# Fitting a helical minibinder to a STAS/SEC14 domain

How can a small bundle of helices cover a surface that is partly oily and partly polar? Burying a nonpolar side chain is usually favorable, but burying a charge or a backbone amide strips away water that must be compensated for. That was the problem posed by a patch of strands and loops on our target, a STAS/SEC14 domain-containing protein from Alphaproteobacteria.

The target sequence was: MNLRLQPVQVATGSDDQESQLVFHEGFLVAVLVRLSDEHGADIGKWFLEAGFGRVDDPNPPIFADLDEAQAWITSQLA

The starting binder, 81 residues long, was: PSLREALEYLAQIAILAVILVQHPGDEELRRNIRGFLREFGRRYGFREYVDRLRRIVENPNDLEEAVRLLEEIRRAARRAN

In silico complex, binder last:
Amino acid sequence: MNLRLQPVQVATGSDDQESQLVFHEGFLVAVLVRLSDEHGADIGKWFLEAGFGRVDDPNPPIFADLDEAQAWITSQLA
Amino acid sequence: PSLREALEYLAQIAILAVILVQHPGDEELRRNIRGFLREFGRRYGFREYVDRLRRIVENPNDLEEAVRLLEEIRRAARRAN
């Protein structure tokens, strides 16, 4: 399973968010954002800001790093 | 899906449009956004929001407008029941 991650910045008003676009076979399947200082113990972890198709989940886990996020996305696509 | 769920999905597409304005040469991203908007518009309407997002996608040069539209859609989603 090959996921292509593309680093981007998301300017949504008051904050820029470090983010990754996740593509599978040319299709965008997820947007991951890195949690900022307002998240306490979860600072620097990754969150599924958007999931498309099979990756859409109302209650995704918070991911410790991008490797964990990719493994989870891969499992949703399988 | 409910009205709220549809607007939340549209807000996700609007986030992609904001990203595209910051990366206007990203044709893979642009193509994906076009597809999402076409399917969303076909299924749910929201013609005014969809048309505004299309204009941003086709000429992604106004970050302030893209962010404002995203916030407008988010507010609409929060008010929906």

All structures and outcomes here were computed rather than measured, with effects on binding inferred from modelled complexes.

In the starting model, the binder's first helix lay against the target's Val8, Val10, Leu28, Ala50 and Phe52, while its second helix reached the target's Arg4, Phe23 and Phe27. Each variant made one replacement in the current lead, meaning the best design up to that point.

## 1. Ile19Leu

Replacing Ile19 with leucine, in the binder's first helix, was predicted to diminish binding sharply. Isoleucine had rested against the target's Val8 and Val10, whereas the variant could not be placed reliably on the target. These side chains are equally large and similarly oily, so the position of the branch probably mattered. The starting design remained the current lead.

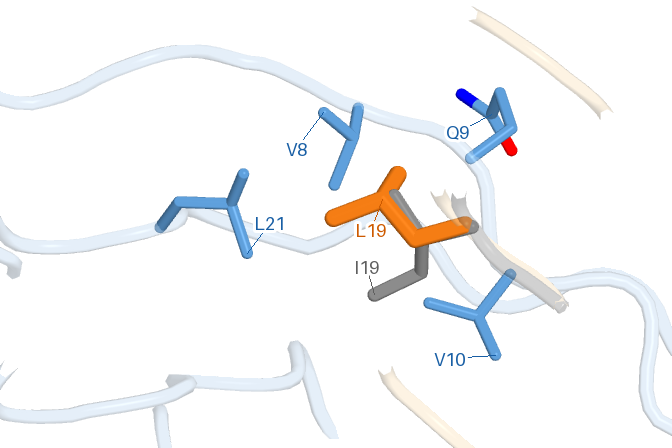
Ile19Leu is overlaid on the earlier pose, with the old side chain in gray, the new one in orange, and target residues Val8, Gln9, Val10 and Leu21 in blue. Throughout, dashed lines are the polar contacts of just the one model drawn; some don't hold up in repeat predictions, and the text doesn't count them.

## 2. Val67Ile

Val67Ile, in the fourth helix, made no appreciable difference in silico. Either side chain only grazed the target's Ala11, so the extra carbon apparently found little to do. The binder's Gln22 stopped resting against that alanine, with no evident net cost. Valine stayed.

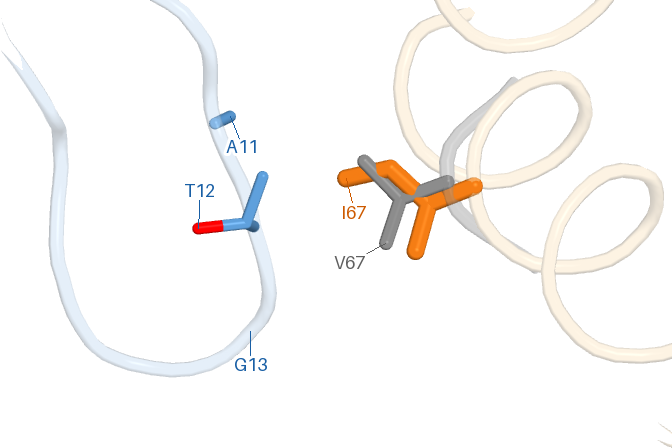
Val67Ile is shown beside the target's Ala11, Thr12 and Gly13.

## 3. Gln12Leu

Back in the first helix, Gln12Leu underperformed badly in silico. Glutamine had lain against the target's Ala50 and Phe52, neighbors that might seem to invite leucine, yet the variant had no dependable binding arrangement. Perhaps the nearby target backbone needed a polar partner, or perhaps leucine's forked end fitted poorly. The replacement was dropped.

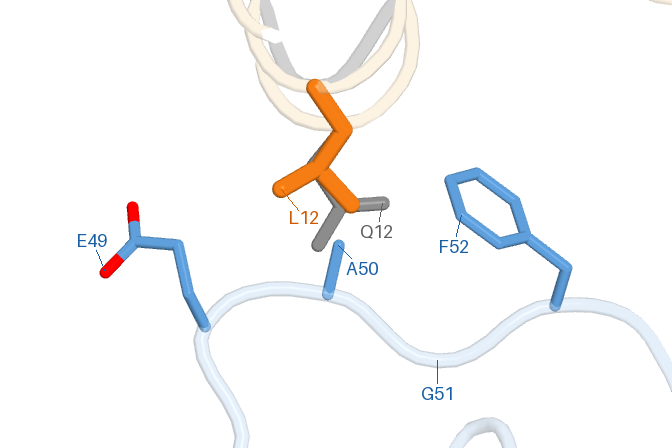
Gln12Leu is superimposed on the earlier pose near the target's Glu49, Ala50, Gly51 and Phe52.

## 4. Phe36Leu

Phe36Leu, in the second helix, was predicted to boost binding. Leucine kept the contact that phenylalanine had made with the target's Phe52, so an aromatic partner was evidently unnecessary. Elsewhere, the binder's Gln12 gained a hydrogen bond to the backbone of target Gly51, while the binder's Leu70 eased away from target Thr12. The smaller side chain may have let the helices settle more comfortably around the target's ring. This variant became the current lead.

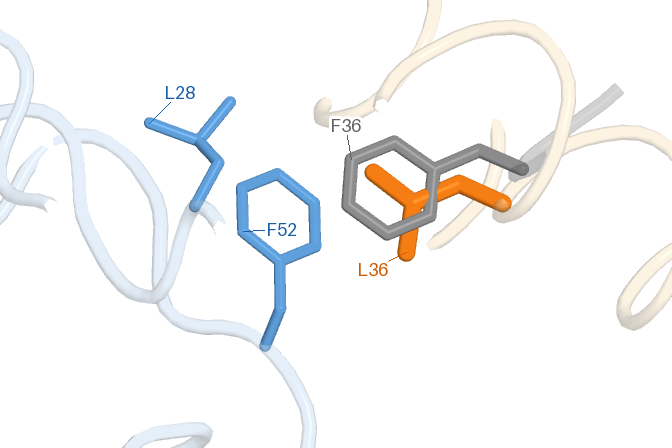
Phe36Leu appears with the target's Leu28 and Phe52.

## 5. Gln12Asn

The Gln12Asn variant outperformed the current lead in silico by a wide margin. Asparagine preserved the first helix's contacts with the target's Ala50 and Phe52 but gave up the hydrogen bond to Gly51, so the contacts alone did not explain the gain. Taken with the leucine result, it suggested that this spot suited a side chain both compact and polar. Asn12 was carried forward alongside Leu36.

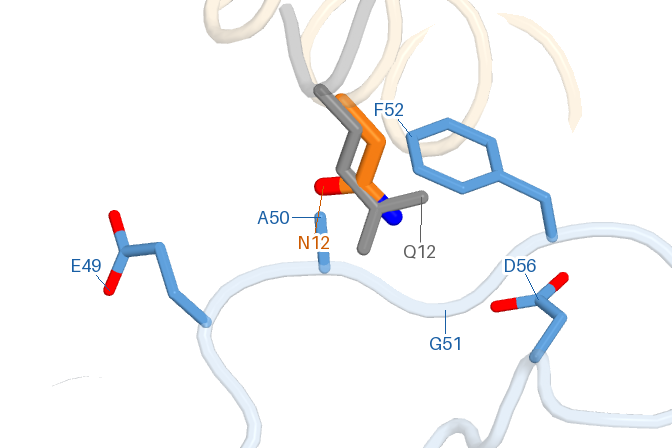
Gln12Asn is drawn among the target's Glu49, Ala50, Gly51, Phe52 and Asp56.

## 6. Leu70Thr

Leu70Thr, in the fourth helix, was expected to hurt binding. By now leucine only brushed the target's Thr12, and threonine made no lasting contact with the target. So faint a contact seemed an incomplete explanation. Threonine is also less favorable in helices and less hydrophobic, so it may have weakened the binder's own structure. Leucine was retained.

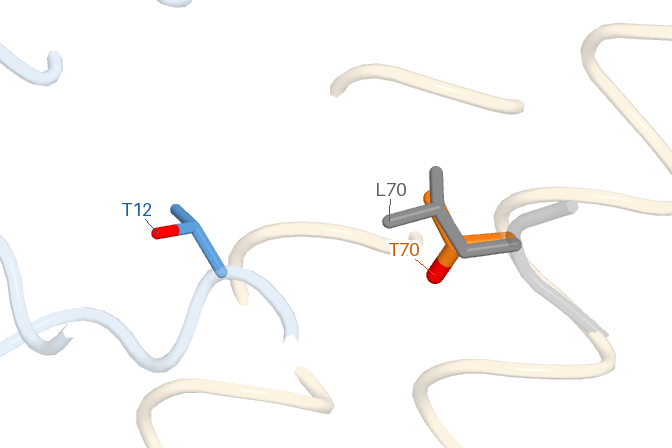
Leu70Thr is shown next to the target's Thr12.

## 7. Glu28Tyr

A large loss of binding was predicted for Glu28Tyr, in the second helix. Glutamate had formed a salt bridge with the target's Arg4 while leaning on Phe23. Tyrosine kept the Phe23 contact, touched target Gly26 and hydrogen-bonded to its backbone, and the binder's Gln22 gained a hydrogen bond to the backbone of target Gln9. These additions apparently could not make up for the lost charge pair, and the current lead kept its glutamate.

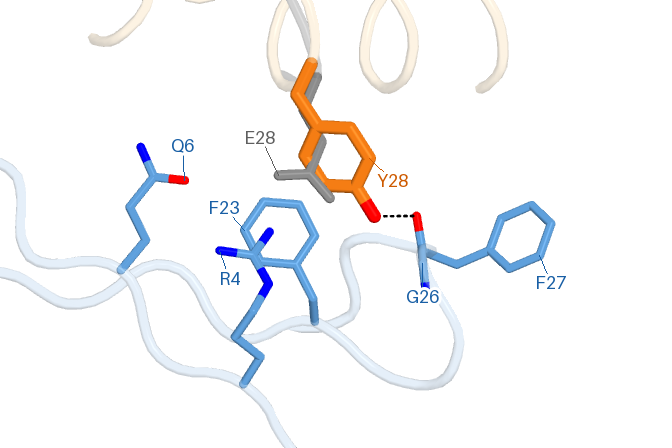
Glu28Tyr appears with the target's Arg4, Gln6, Phe23, Gly26 and Phe27.

## 8. Leu63Trp

Leu63Trp, in the fourth helix, left predicted binding essentially unchanged. Leucine had scarcely reached the target's Ala11, whereas tryptophan lay against Ala11 and Thr12 and made a hydrogen bond to the Ala11 backbone. The richer contacts brought no advantage, possibly because interactions with this loop only just repaid the cost of holding a large ring in place. The replacement was not adopted.

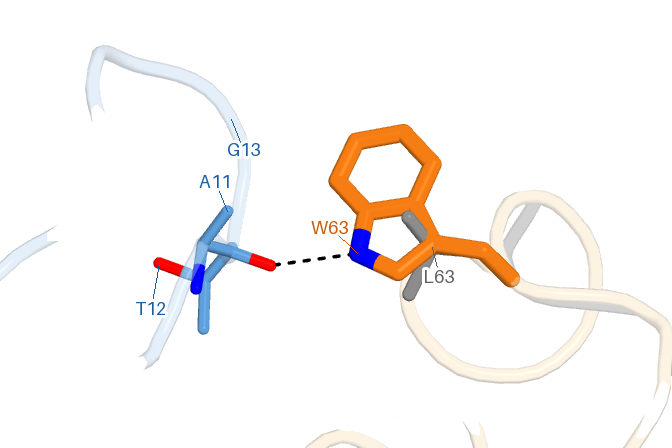
Leu63Trp is shown by the target's Ala11, Thr12 and Gly13.

## 9. Leu63Val

At the same position, Leu63Val also performed on a par with the current lead in silico. The shorter valine lost even the glancing contact with target Ala11. Since neither enlarging nor trimming the side chain mattered, this position seemed to contribute little to the interface. Leucine stayed.

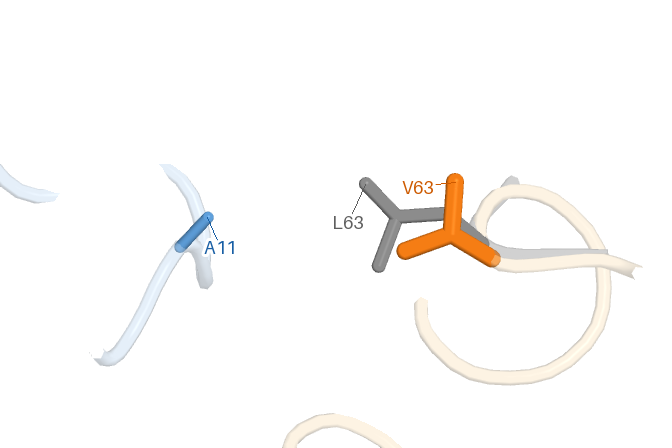
Leu63Val is drawn with the target's Ala11.

## 10. Glu28Lys

Glu28Lys was expected to hurt binding severely. Where glutamate had paired with the target's Arg4 and touched Phe23, the lysine variant yielded no trustworthy model of the complex. In the original arrangement, this replacement would have set one positive charge beside another. That strengthened the inference that the second helix needed an acid here, and the variant was discarded.

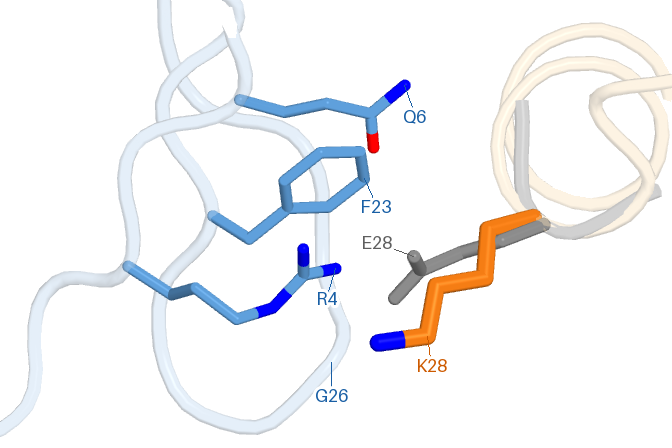
Glu28Lys is overlaid on the earlier pose with the target's Arg4, Gln6, Phe23 and Gly26.

## 11. Ile15Asp

In the first helix, Ile15Asp was predicted to diminish binding greatly. Isoleucine had nestled against the target's Glu49, and with aspartate no convincing placement emerged. A glutamate has a hydrocarbon stem that can support a nonpolar neighbor. Aspartate probably sacrificed that kind of packing while bringing like charges together. Isoleucine was kept.

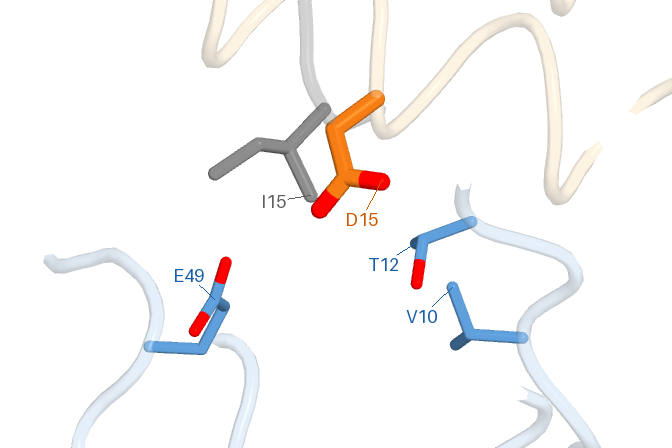
Ile15Asp is shown near the target's Val10, Thr12 and Glu49.

## 12. Glu8Arg

With Glu8Arg, also in the first helix, the variant outperformed the current lead in silico. Glutamate had made no persistent contact with the target, but arginine formed a salt bridge with Asp56 and lay against Pro58 in a target loop.

The neighbors shifted too. The binder's Asn12 gained hydrogen bonds to target Asp56 and the Gly51 backbone, its Gln22 met target Val10, and its Ile19 lost touch with target Val8. The long, positive side chain plausibly secured this end of the helix to the acidic loop. Arg8 joined Asn12 and Leu36 in the current lead.

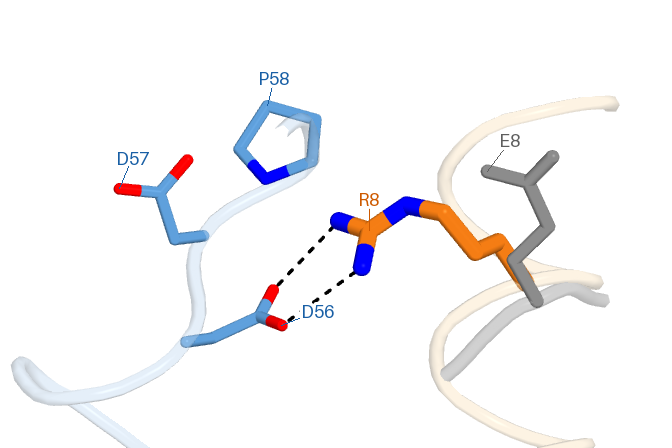
Glu8Arg appears beside the target's Asp56, Asp57 and Pro58.

## 13. Glu28Phe

Glu28Phe underperformed in silico. Phenylalanine contacted the target's Phe23 and Gly26 but could not supply the salt bridge to Arg4, and the binder's Asn32 lost its contact with target Phe27. The setback was milder than with tyrosine or lysine, though the comparison was with a different lead. Each of these replacements removed the negative charge, the likeliest common cause. Glutamate remained.

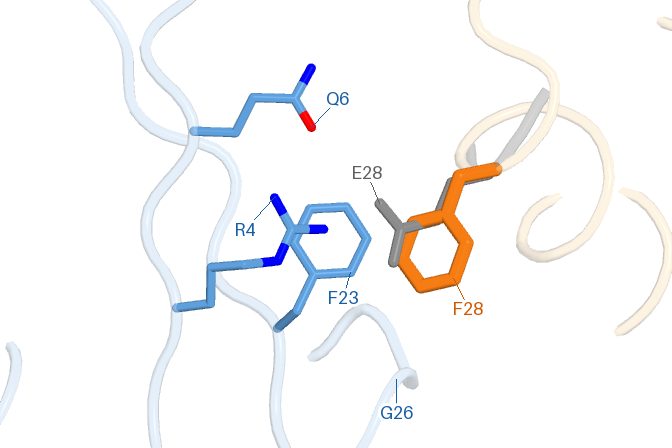
Glu28Phe is drawn with the target's Arg4, Gln6, Phe23 and Gly26.

## 14. Asn32Thr

Predicted binding fell steeply with Asn32Thr, in the second helix. Asparagine had hydrogen-bonded to the target backbone at Gly26 and Leu28 while fitting against Phe27 and Leu28. Threonine kept only the packing against Leu28. The binder's Tyr9 also lost a hydrogen bond to the backbone of target Gly53, although its Ile19 regained target Val8. Asparagine's amide presents a donor and an acceptor side by side, a geometry that threonine's shorter reach presumably could not match. Asparagine was retained.

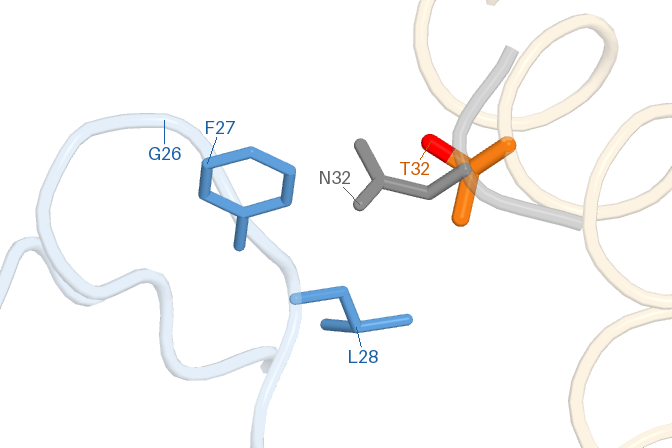
Asn32Thr is shown against the target's Gly26, Phe27 and Leu28.

## 15. Asp26Glu

Asp26Glu, in the loop joining the binder's first and second helices, was expected neither to help nor to hurt. Aspartate had made a hydrogen bond to the target's Gln6, which the longer glutamate merely skimmed. That bond therefore seemed dispensable, at least with the charge preserved. The current lead was unchanged.

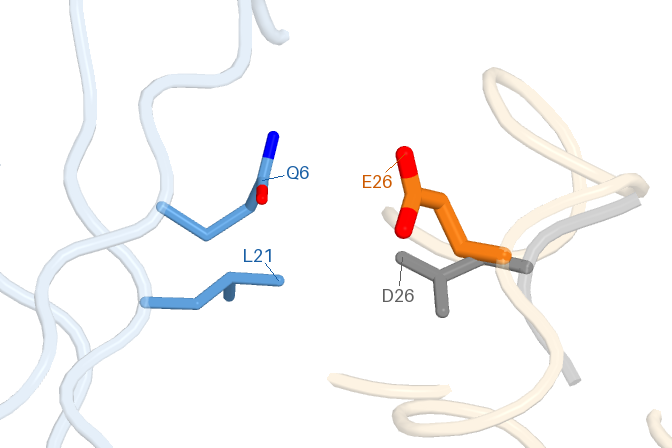
Asp26Glu appears near the target's Gln6 and Leu21.

## 16. Arg54Met

Arg54Met, in the third helix, was about neutral in silico. Neither side chain engaged the target in a sustained way, which was consistent with the lack of effect despite the lost charge. Arginine stayed.

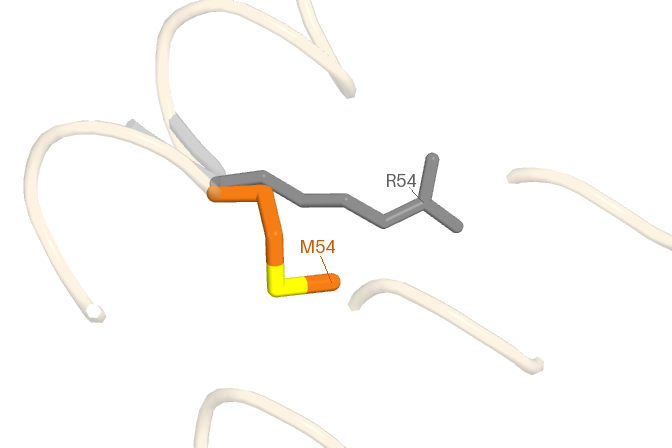
Arg54Met is shown with no target residue close enough to be drawn.

## The final design and what this target wanted

The best design overall carried Glu8Arg, Gln12Asn and Phe36Leu, and it far outperformed the starting binder in silico, with a confidently modelled interface.

Its sequence was: PSLREALRYLANIAILAVILVQHPGDEELRRNIRGLLREFGRRYGFREYVDRLRRIVENPNDLEEAVRLLEEIRRAARRAN

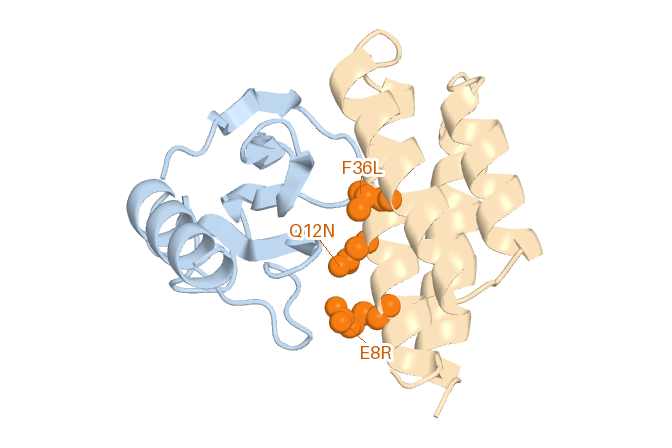
The whole final complex shows the target in pale blue and the binder in pale orange, with side chains that differ from the start as orange spheres.

The predictions favored a closely fitted nonpolar center. The binder's Tyr9, Ile13, Leu16 and Leu36 gathered around the target's Phe52, although of these only position 36 was varied, and there leucine was preferred to phenylalanine. Isoleucine was favored over aspartate at binder position 15, beside target Glu49, and over leucine at position 19, beside target Val10 and Val31.

Around that center, the models favored specific polar partners. These were a compact asparagine at binder position 12 for target Gly51 and Asp56, and another at 32 for the backbone of target Gly26 and Leu28. They also favored complementary charges, with arginine at binder position 8 facing target Asp56 and glutamate at 28 facing target Arg4. The binder's Arg74 paired with target Glu49 as well, but its importance went untested.

The replacements tried at binder positions 26, 54, 63 and 67 offered little. The predictions argued against removing the acid at 28, adding one at 15, placing leucine at 12 or 19, and placing threonine at 32 or 70. On this surface, they favored matching shape, charge and backbone hydrogen bonding over simply adding contacts.